The target is an RsaL-like helix-turn-helix domain-containing protein from Rhodocyclales. Its site centres on a largely nonpolar helix, flanked by loops and helices that add polar and charged groups.

Target sequence: MARKGRAKVCKAITDPQTYRQATGLNQSAFWAPLGVTQSGGSRYESTGRAIPTPVALLLVLRDQGIINDEILEEARRTVDASRG

The starting minibinder has 83 residues: SSDEIKKAFSIIRYLIKYKGIDASFLKEIFRQLKEYAEQAKQQGEAIDFDEDFDFEEFLRIVERGDYDDEFERFFRRIERKRQ

Here is the predicted structure of the unmutated complex.
Amino acid sequence: MARKGRAKVCKAITDPQTYRQATGLNQSAFWAPLGVTQSGGSRYESTGRAIPTPVALLLVLRDQGIINDEILEEARRTVDASRG
Amino acid sequence: SSDEIKKAFSIIRYLIKYKGIDASFLKEIFRQLKEYAEQAKQQGEAIDFDEDFDFEEFLRIVERGDYDDEFERFFRRIERKRQ
Repeated sequence: MARKGRAKVCKAITDPQTYRQATGLNQSAFWAPLGVTQSGGSRYESTGRAIPTPVALLLVLRDQGIINDEILEEARRTVDASRG
Repeated sequence: SSDEIKKAFSIIRYLIKYKGIDASFLKEIFRQLKEYAEQAKQQGEAIDFDEDFDFEEFLRIVERGDYDDEFERFFRRIERKRQ
């Protein structure tokens, strides 16, 4: 089965700004649960700058509904508490 | 930034250990991301995807449990490659 022209990645990877705007969330609200600062998210949205692998994995998981922001914020708070 | 990368990996580690996310599913997502990045390069798109990222090593560290020092060594190696 050939997979020509149909990438398996979600729009959050290929066009994060448009994807985010469709959710109605601002940059801080969209990116913070992933552990990404507002300025980091702005960089990923503005120039097609490559999204780092672990952030991309989280974006795909959230897009597929496997995780949500409640779970992500729990994880982020736990990680922040253990590492500073 | 490297701090954001490390935090995102730490979040993934938490999800695998405490929220039941299947590591084999993450491997499949990673494989698809690599395929996307390669196709995009062939089409002339500038995608900075770390082809040398050792996802298998990352999963071994996560599955072995309480190895925070191994995470730090792993992230320092990633930081050097991105320079």

All structures and binding effects here are computed predictions, not laboratory measurements. Each candidate carries mutations in the binder and is compared with the parent, the best design so far.

Problem 1. Y14 in binder helix 1 hydrogen-bonds to target E74 and lies against A75 and T78. Binder F30 in helix 2 touches target T53, while loop residue I47 has no steady partner. What do Y14N, F30L and I47N do?

Solution. The candidate ranks far worse, with no reliable placement on the target. Losing the ring at position 14 may cost packing, but the three effects cannot be separated.

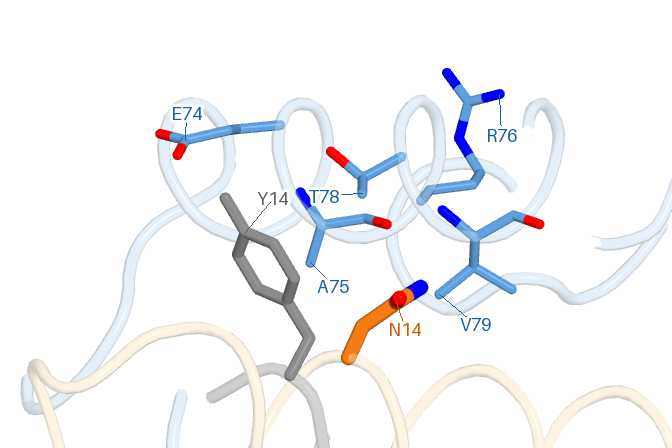
Y14N overlaid on the parent's pose near target E74, A75 and T78, with the old side chain gray, the new one orange and target residues blue. Throughout, dashed lines are the polar contacts of just the one model drawn; the text goes by what most predictions agree on, which may be fewer bonds.

Problem 2. Binder F55 in helix 3 grazes target L57. What happens when F55M joins I47V and Y14F, which removes the hydroxyl facing target E74?

Solution. Predicted binding is improved, and all three mutations carry forward. F14 loses the hydrogen bond but keeps its packing, M55 settles against target L57, and binder F53 gains target P54. Flexible methionine may fit this nonpolar surface better, though its share is not isolated.

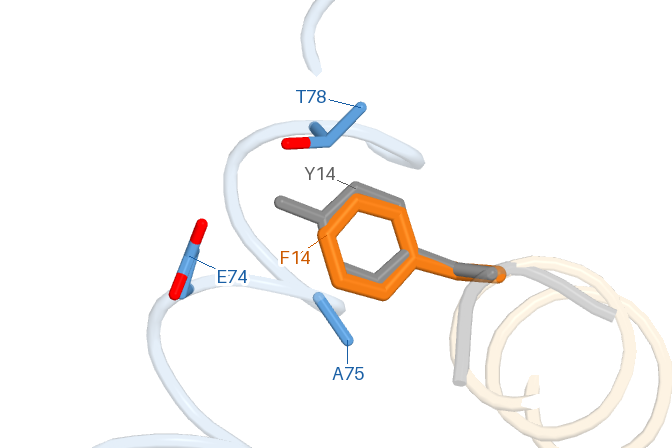
Y14F beside target E74, A75 and T78.

Problem 3. In helix 2, binder I29 covers target L57, V60 and L61, and F30 meets target T53. How do the smaller I29V and F30I fare?

Solution. The candidate ranks about level, so the parent stays. V29 loses target L61, while I30 and binder L26 pick up target L57. The new nonpolar contacts plausibly offset the lost ones.

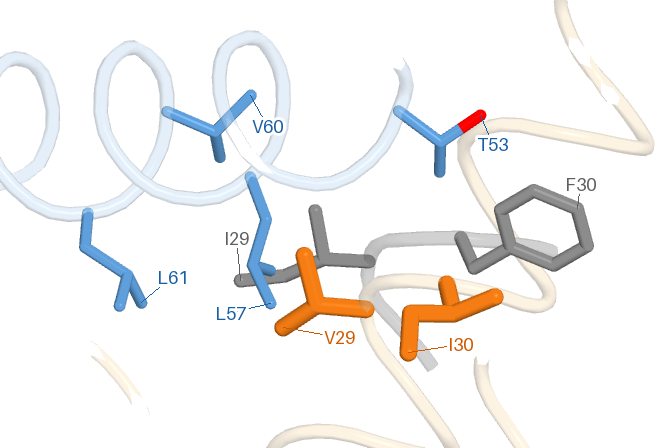
I29V and F30I with target T53, L57, V60 and L61.

Problem 4. Binder I11 in helix 1 rests on target L58 and A75, and Y36 in helix 2 on target V9 and T14. What follows from I11L and Y36Q?

Solution. Predicted binding is essentially unchanged, and neither is kept. L11 adds target L34 and R76, but Q36 only skims the surface and binder E4 loses its hydrogen bonds to target T37. Leucine seems to preserve the nonpolar fit.

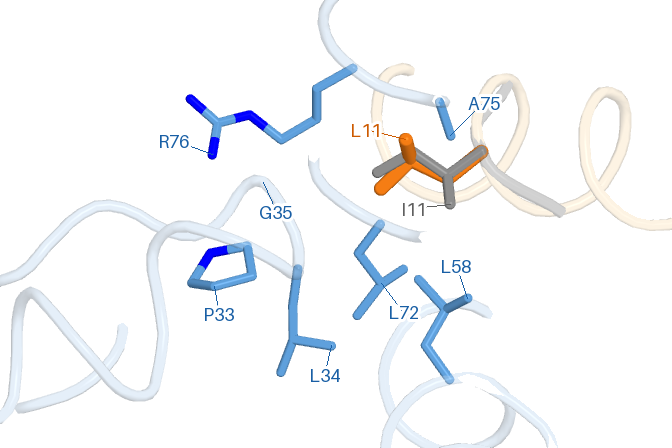
I11L among target L34, L58, A75 and R76.

Problem 5. Binder E4 in helix 1 hydrogen-bonds to target T37 and Y44. F53 in helix 3 covers target T53 and P54, and Y36 meets target V9 and T14. What do E4R, Y36F and F53D bring?

Solution. The candidate comes out far behind in the prediction, without a dependable pose. Arginine cannot accept hydrogen bonds as glutamate does, and aspartate replaces a packing ring with charge, so either could contribute.

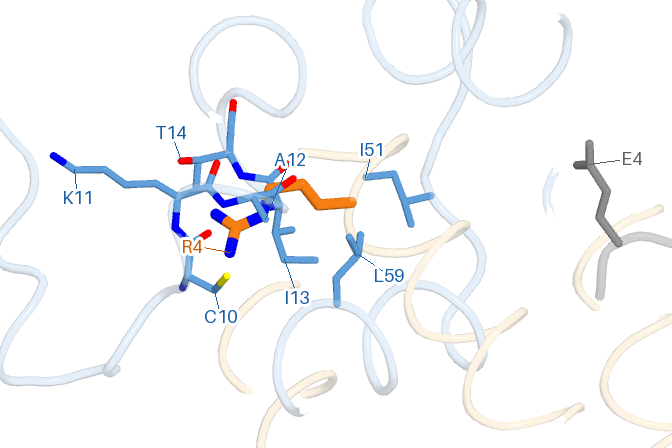
E4R overlaid on the parent's pose, with target C10, K11, I13 and T14.

Problem 6. In helix 1, binder A8 sits against target P54 and V55, and I11 against target L58 and A75. How do A8S and I11K compare?

Solution. The pair is far inferior by the score, and the binding mode is uncertain. Burying a hydroxyl and a charge on nonpolar surface probably costs water contacts that the target cannot replace.

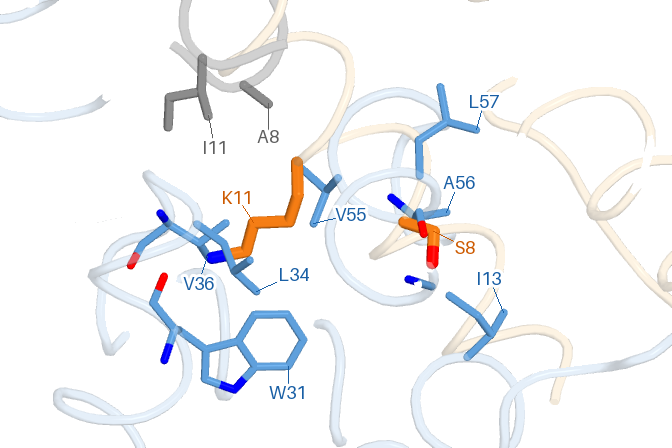
A8S and I11K overlaid on the parent's pose, with target L34, V36 and V55.

Problem 7. Binder Q39 in helix 2 brushes target R6 and A7. What if Q39H accompanies I11H, at the position facing target L58?

Solution. Predicted binding is sharply reduced, with no trustworthy complex. Polar histidine may suit position 11 as poorly as lysine appears to, although Q39H could also matter.

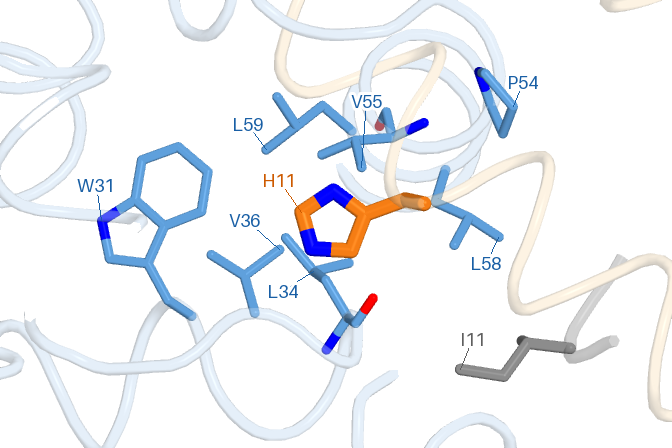
I11H overlaid on the parent's pose near target L34, V55 and L58.

Problem 8. Binder F9 in helix 1 lightly touches target P54, Q32 in helix 2 grazes target A7 and K8, and F53 covers target T53 and P54. Where do F9E, Q32N and F53A lead?

Solution. The candidate ranks worse, even though E9 contacts target P54 and N32 hydrogen-bonds to the backbone of target K8. A53 has no steady partner, and binder M55 shifts from target L57 to P54. The lost packing probably outweighs the gains.

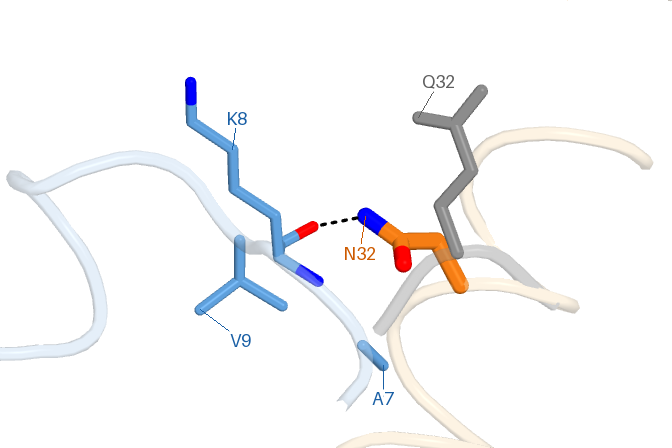
Q32N beside target A7, K8 and V9.

Problem 9. Binder I12 in helix 1 nestles among target P54, L57 and L58. What results from I12H plus Q32Y, next to target A7 and K8?

Solution. This candidate falls far behind in the prediction and has no convincing placement. A flat, polar ring likely fits badly among the aliphatic groups around position 12, though tyrosine's part is unknown.

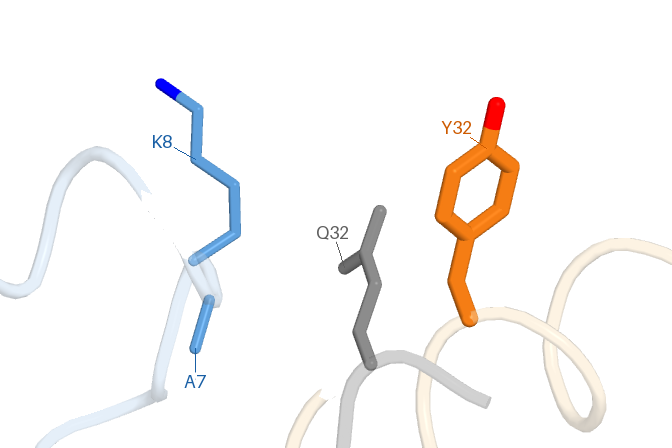
Q32Y overlaid on the parent's pose by target A7 and K8.

Problem 10. Binder L26 in helix 2 leans on target L61, and I11 on target L58 and A75. What is the effect of I11T and L26Y?

Solution. They rank far worse, leaving the pose unresolved. Threonine keeps isoleucine's branching but offers less nonpolar surface, and tyrosine may crowd target L61.

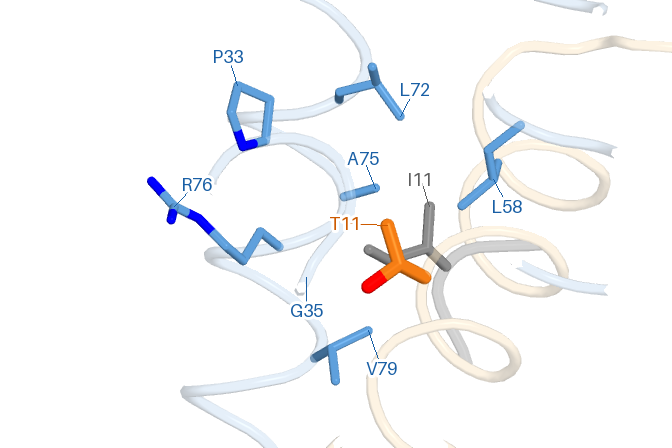
I11T overlaid on the parent's pose near target L58, A75 and R76.

Problem 11. Neither binder A40 in helix 2 nor D52 in helix 3 steadily contacts the target. How do A40Q and D52L perform?

Solution. The candidate comes out ahead in the prediction and becomes the parent. Q40 still has no steady partner and L52 only grazes target T53, so direct contacts explain little. Binder L26 and L33 gain target L57 as I29 releases it, and L33 adds target A56, suggesting that helix 2 reseats.

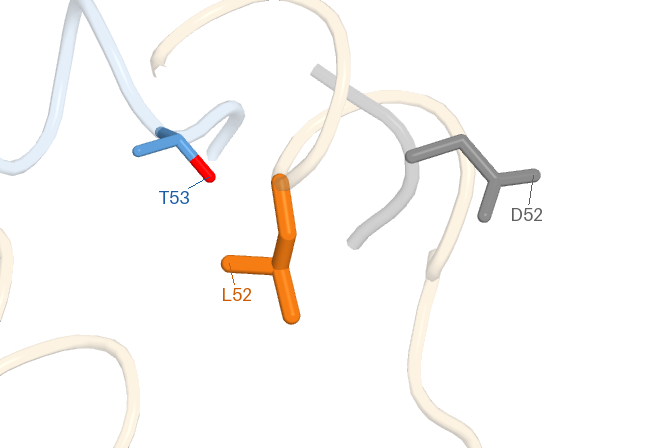
D52L near target T53, with the earlier binder overlaid on the new pose.

Problem 12. Binder F25 in helix 2 lies on target L61 and I66, and I12 on target P54, L57 and L58. What comes of I12L and F25K?

Solution. The two designs roughly tie by the score, and the parent stays. L12 keeps the same partners. K25 retains target I66 and hydrogen-bonds to target Q64, perhaps compensating for the missing ring.

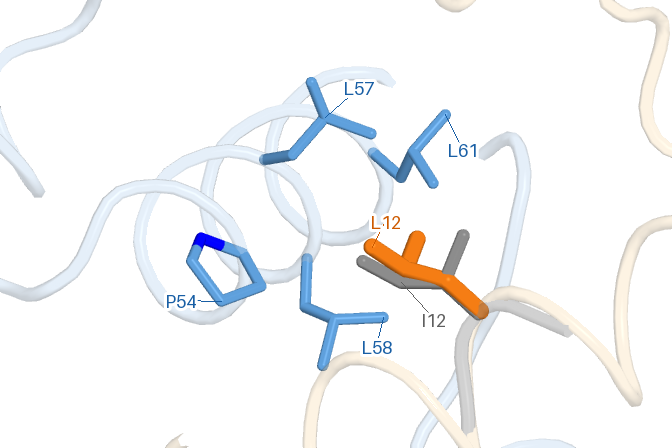
I12L among target P54, L57, L58 and L61.

Problem 13. Binder I5 in helix 1 contacts target P52, while Q32 skims target A7, K8 and V9. What do I5L and Q32R change?

Solution. Predicted binding is greatly reduced. L5 merely brushes target P54, R32 meets target I66, and binder E4 loses target V36 and T37. These changed partners suggest that the whole binder shifts.

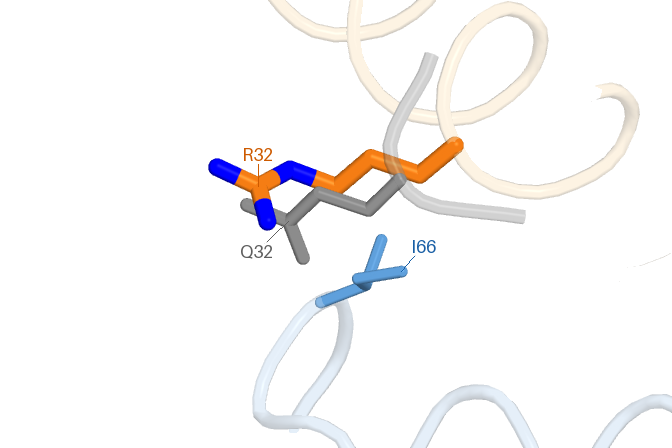
Q32R near target I66, with the parent overlaid on the new pose.

Problem 14. Binder E4 hydrogen-bonds to target T37 and Y44, and F14 rests on target E74, A75 and T78. How do E4S and F14Y rank?

Solution. They rank far worse, with no secure pose. Tyrosine already fits position 14 in the starting design, so suspicion falls on serine, which is uncharged and probably too short to replace glutamate's hydrogen bonds.

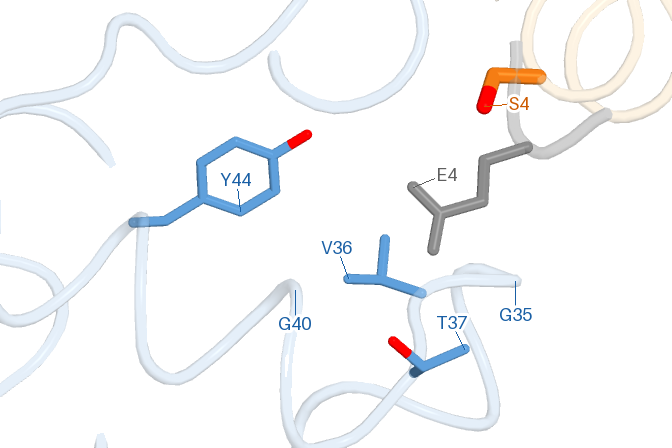
E4S beside target V36, T37 and Y44.

Problem 15. Binder L15 in helix 1 touches target I67, and Y36 spans target V9, I13 and T14. What about L15W with Y36H?

Solution. The candidate is far inferior by the score and cannot be placed reliably. Tryptophan may overfill leucine's space, while histidine offers less packing surface than tyrosine.

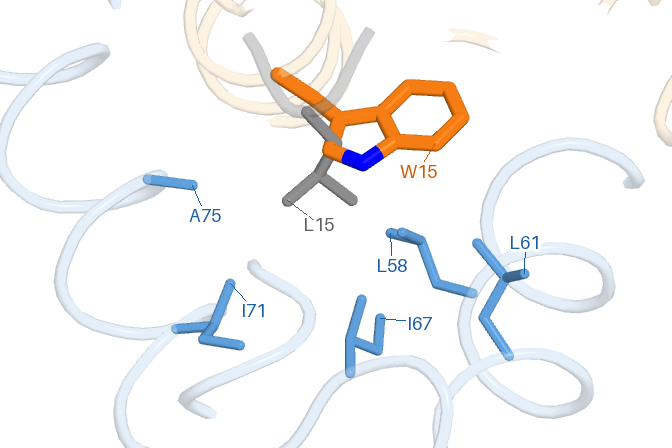
L15W overlaid on the parent's pose near target L61, I67 and I71.

Problem 16. Binder K7 in helix 1 touches target G35 and forms a salt bridge with target D80. What happens when K7E joins F14Y, at the ring facing target E74?

Solution. Predicted binding is about the same, and the parent is retained. E7 lies near the like charge of target D80 but pairs with target R76, and Y14 hydrogen-bonds to target E74. Having both charges nearby may let the target accommodate either at position 7.

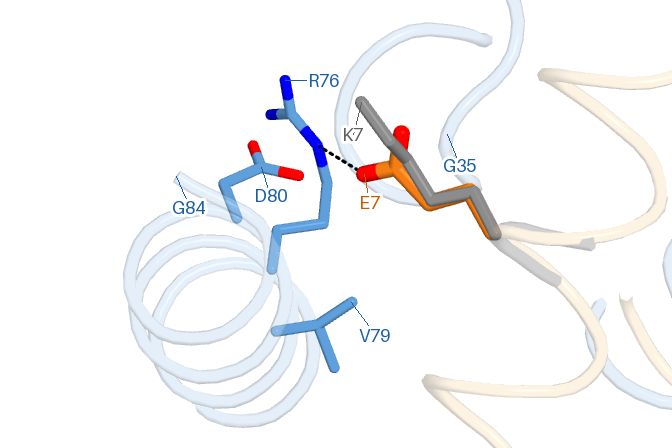
K7E with target G35, R76 and D80.

Problem 17. Binder A8 faces target P54 and V55, and Q32 lightly meets target A7, K8 and V9. How do A8I and Q32N fare?

Solution. They come out far behind in the prediction, without a credible pose. N32 is compatible with docking in candidate 8, so the likelier cause is isoleucine's bulk holding the helices apart.

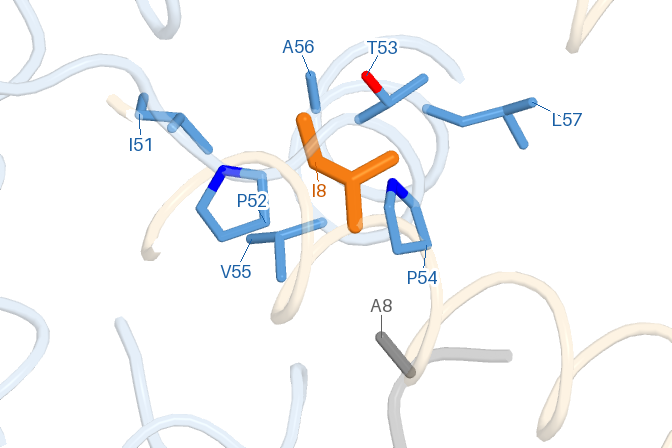
A8I overlaid on the parent's pose near target P52, P54 and V55.

Problem 18. Binder loop residue I21 grazes target I66 and I67, while I12 contacts target P54, L57 and L58. What do I12K and I21S do?

Solution. The candidate ranks far worse, and no clear binding mode emerges. A charge buried at position 12 is the likely burden, though I21S is not tested alone.

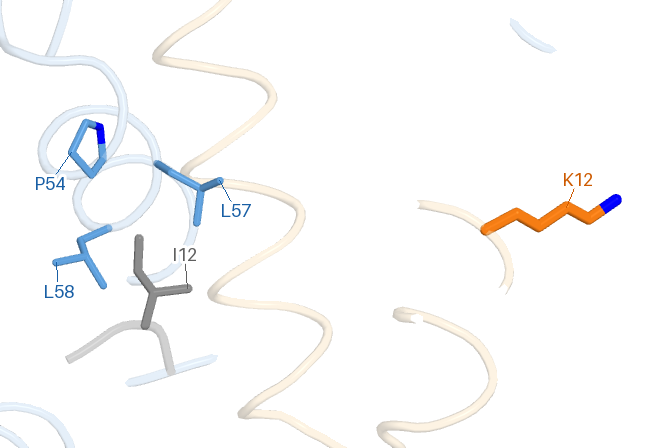
I12K overlaid on the parent's pose among target P54, L57 and L58.

The best design is candidate 11, which carries Y14F, A40Q, I47V, D52L and F55M. It ranks far better than the start, and its interface is predicted with confidence.

Final sequence: SSDEIKKAFSIIRFLIKYKGIDASFLKEIFRQLKEYAEQQKQQGEAVDFDELFDMEEFLRIVERGDYDDEFERFFRRIERKRQ

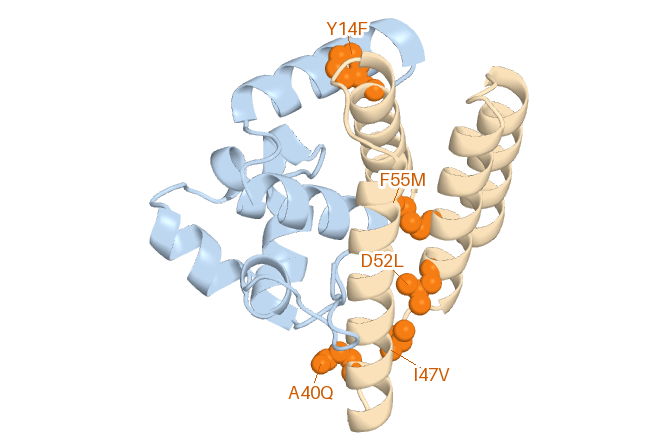
The final complex, with the target pale blue, the binder pale orange and side chains that differ from the start as orange spheres.

The predictions favor a nonpolar binder face over target P54, V55, L57, L58 and L61. On helix 1, that means a small alanine at 8, isoleucine or leucine at 11 and 12, and an aromatic ring at 14, with glutamate at 4 to hydrogen-bond to target T37 and Y44. Binder L26, I29, L33 and M55 extend the packing, and Y36 covers target V9, I13 and T14. Binder positions 7 and 25 appear more permissive when a polar partner is within reach.

Because the mutations come in groups, these preferences are inferences. The predictions disfavor candidates with polar or charged residues at binder positions 11 and 12, extra bulk at 8 or 15, no ring at 53, or no glutamate at 4.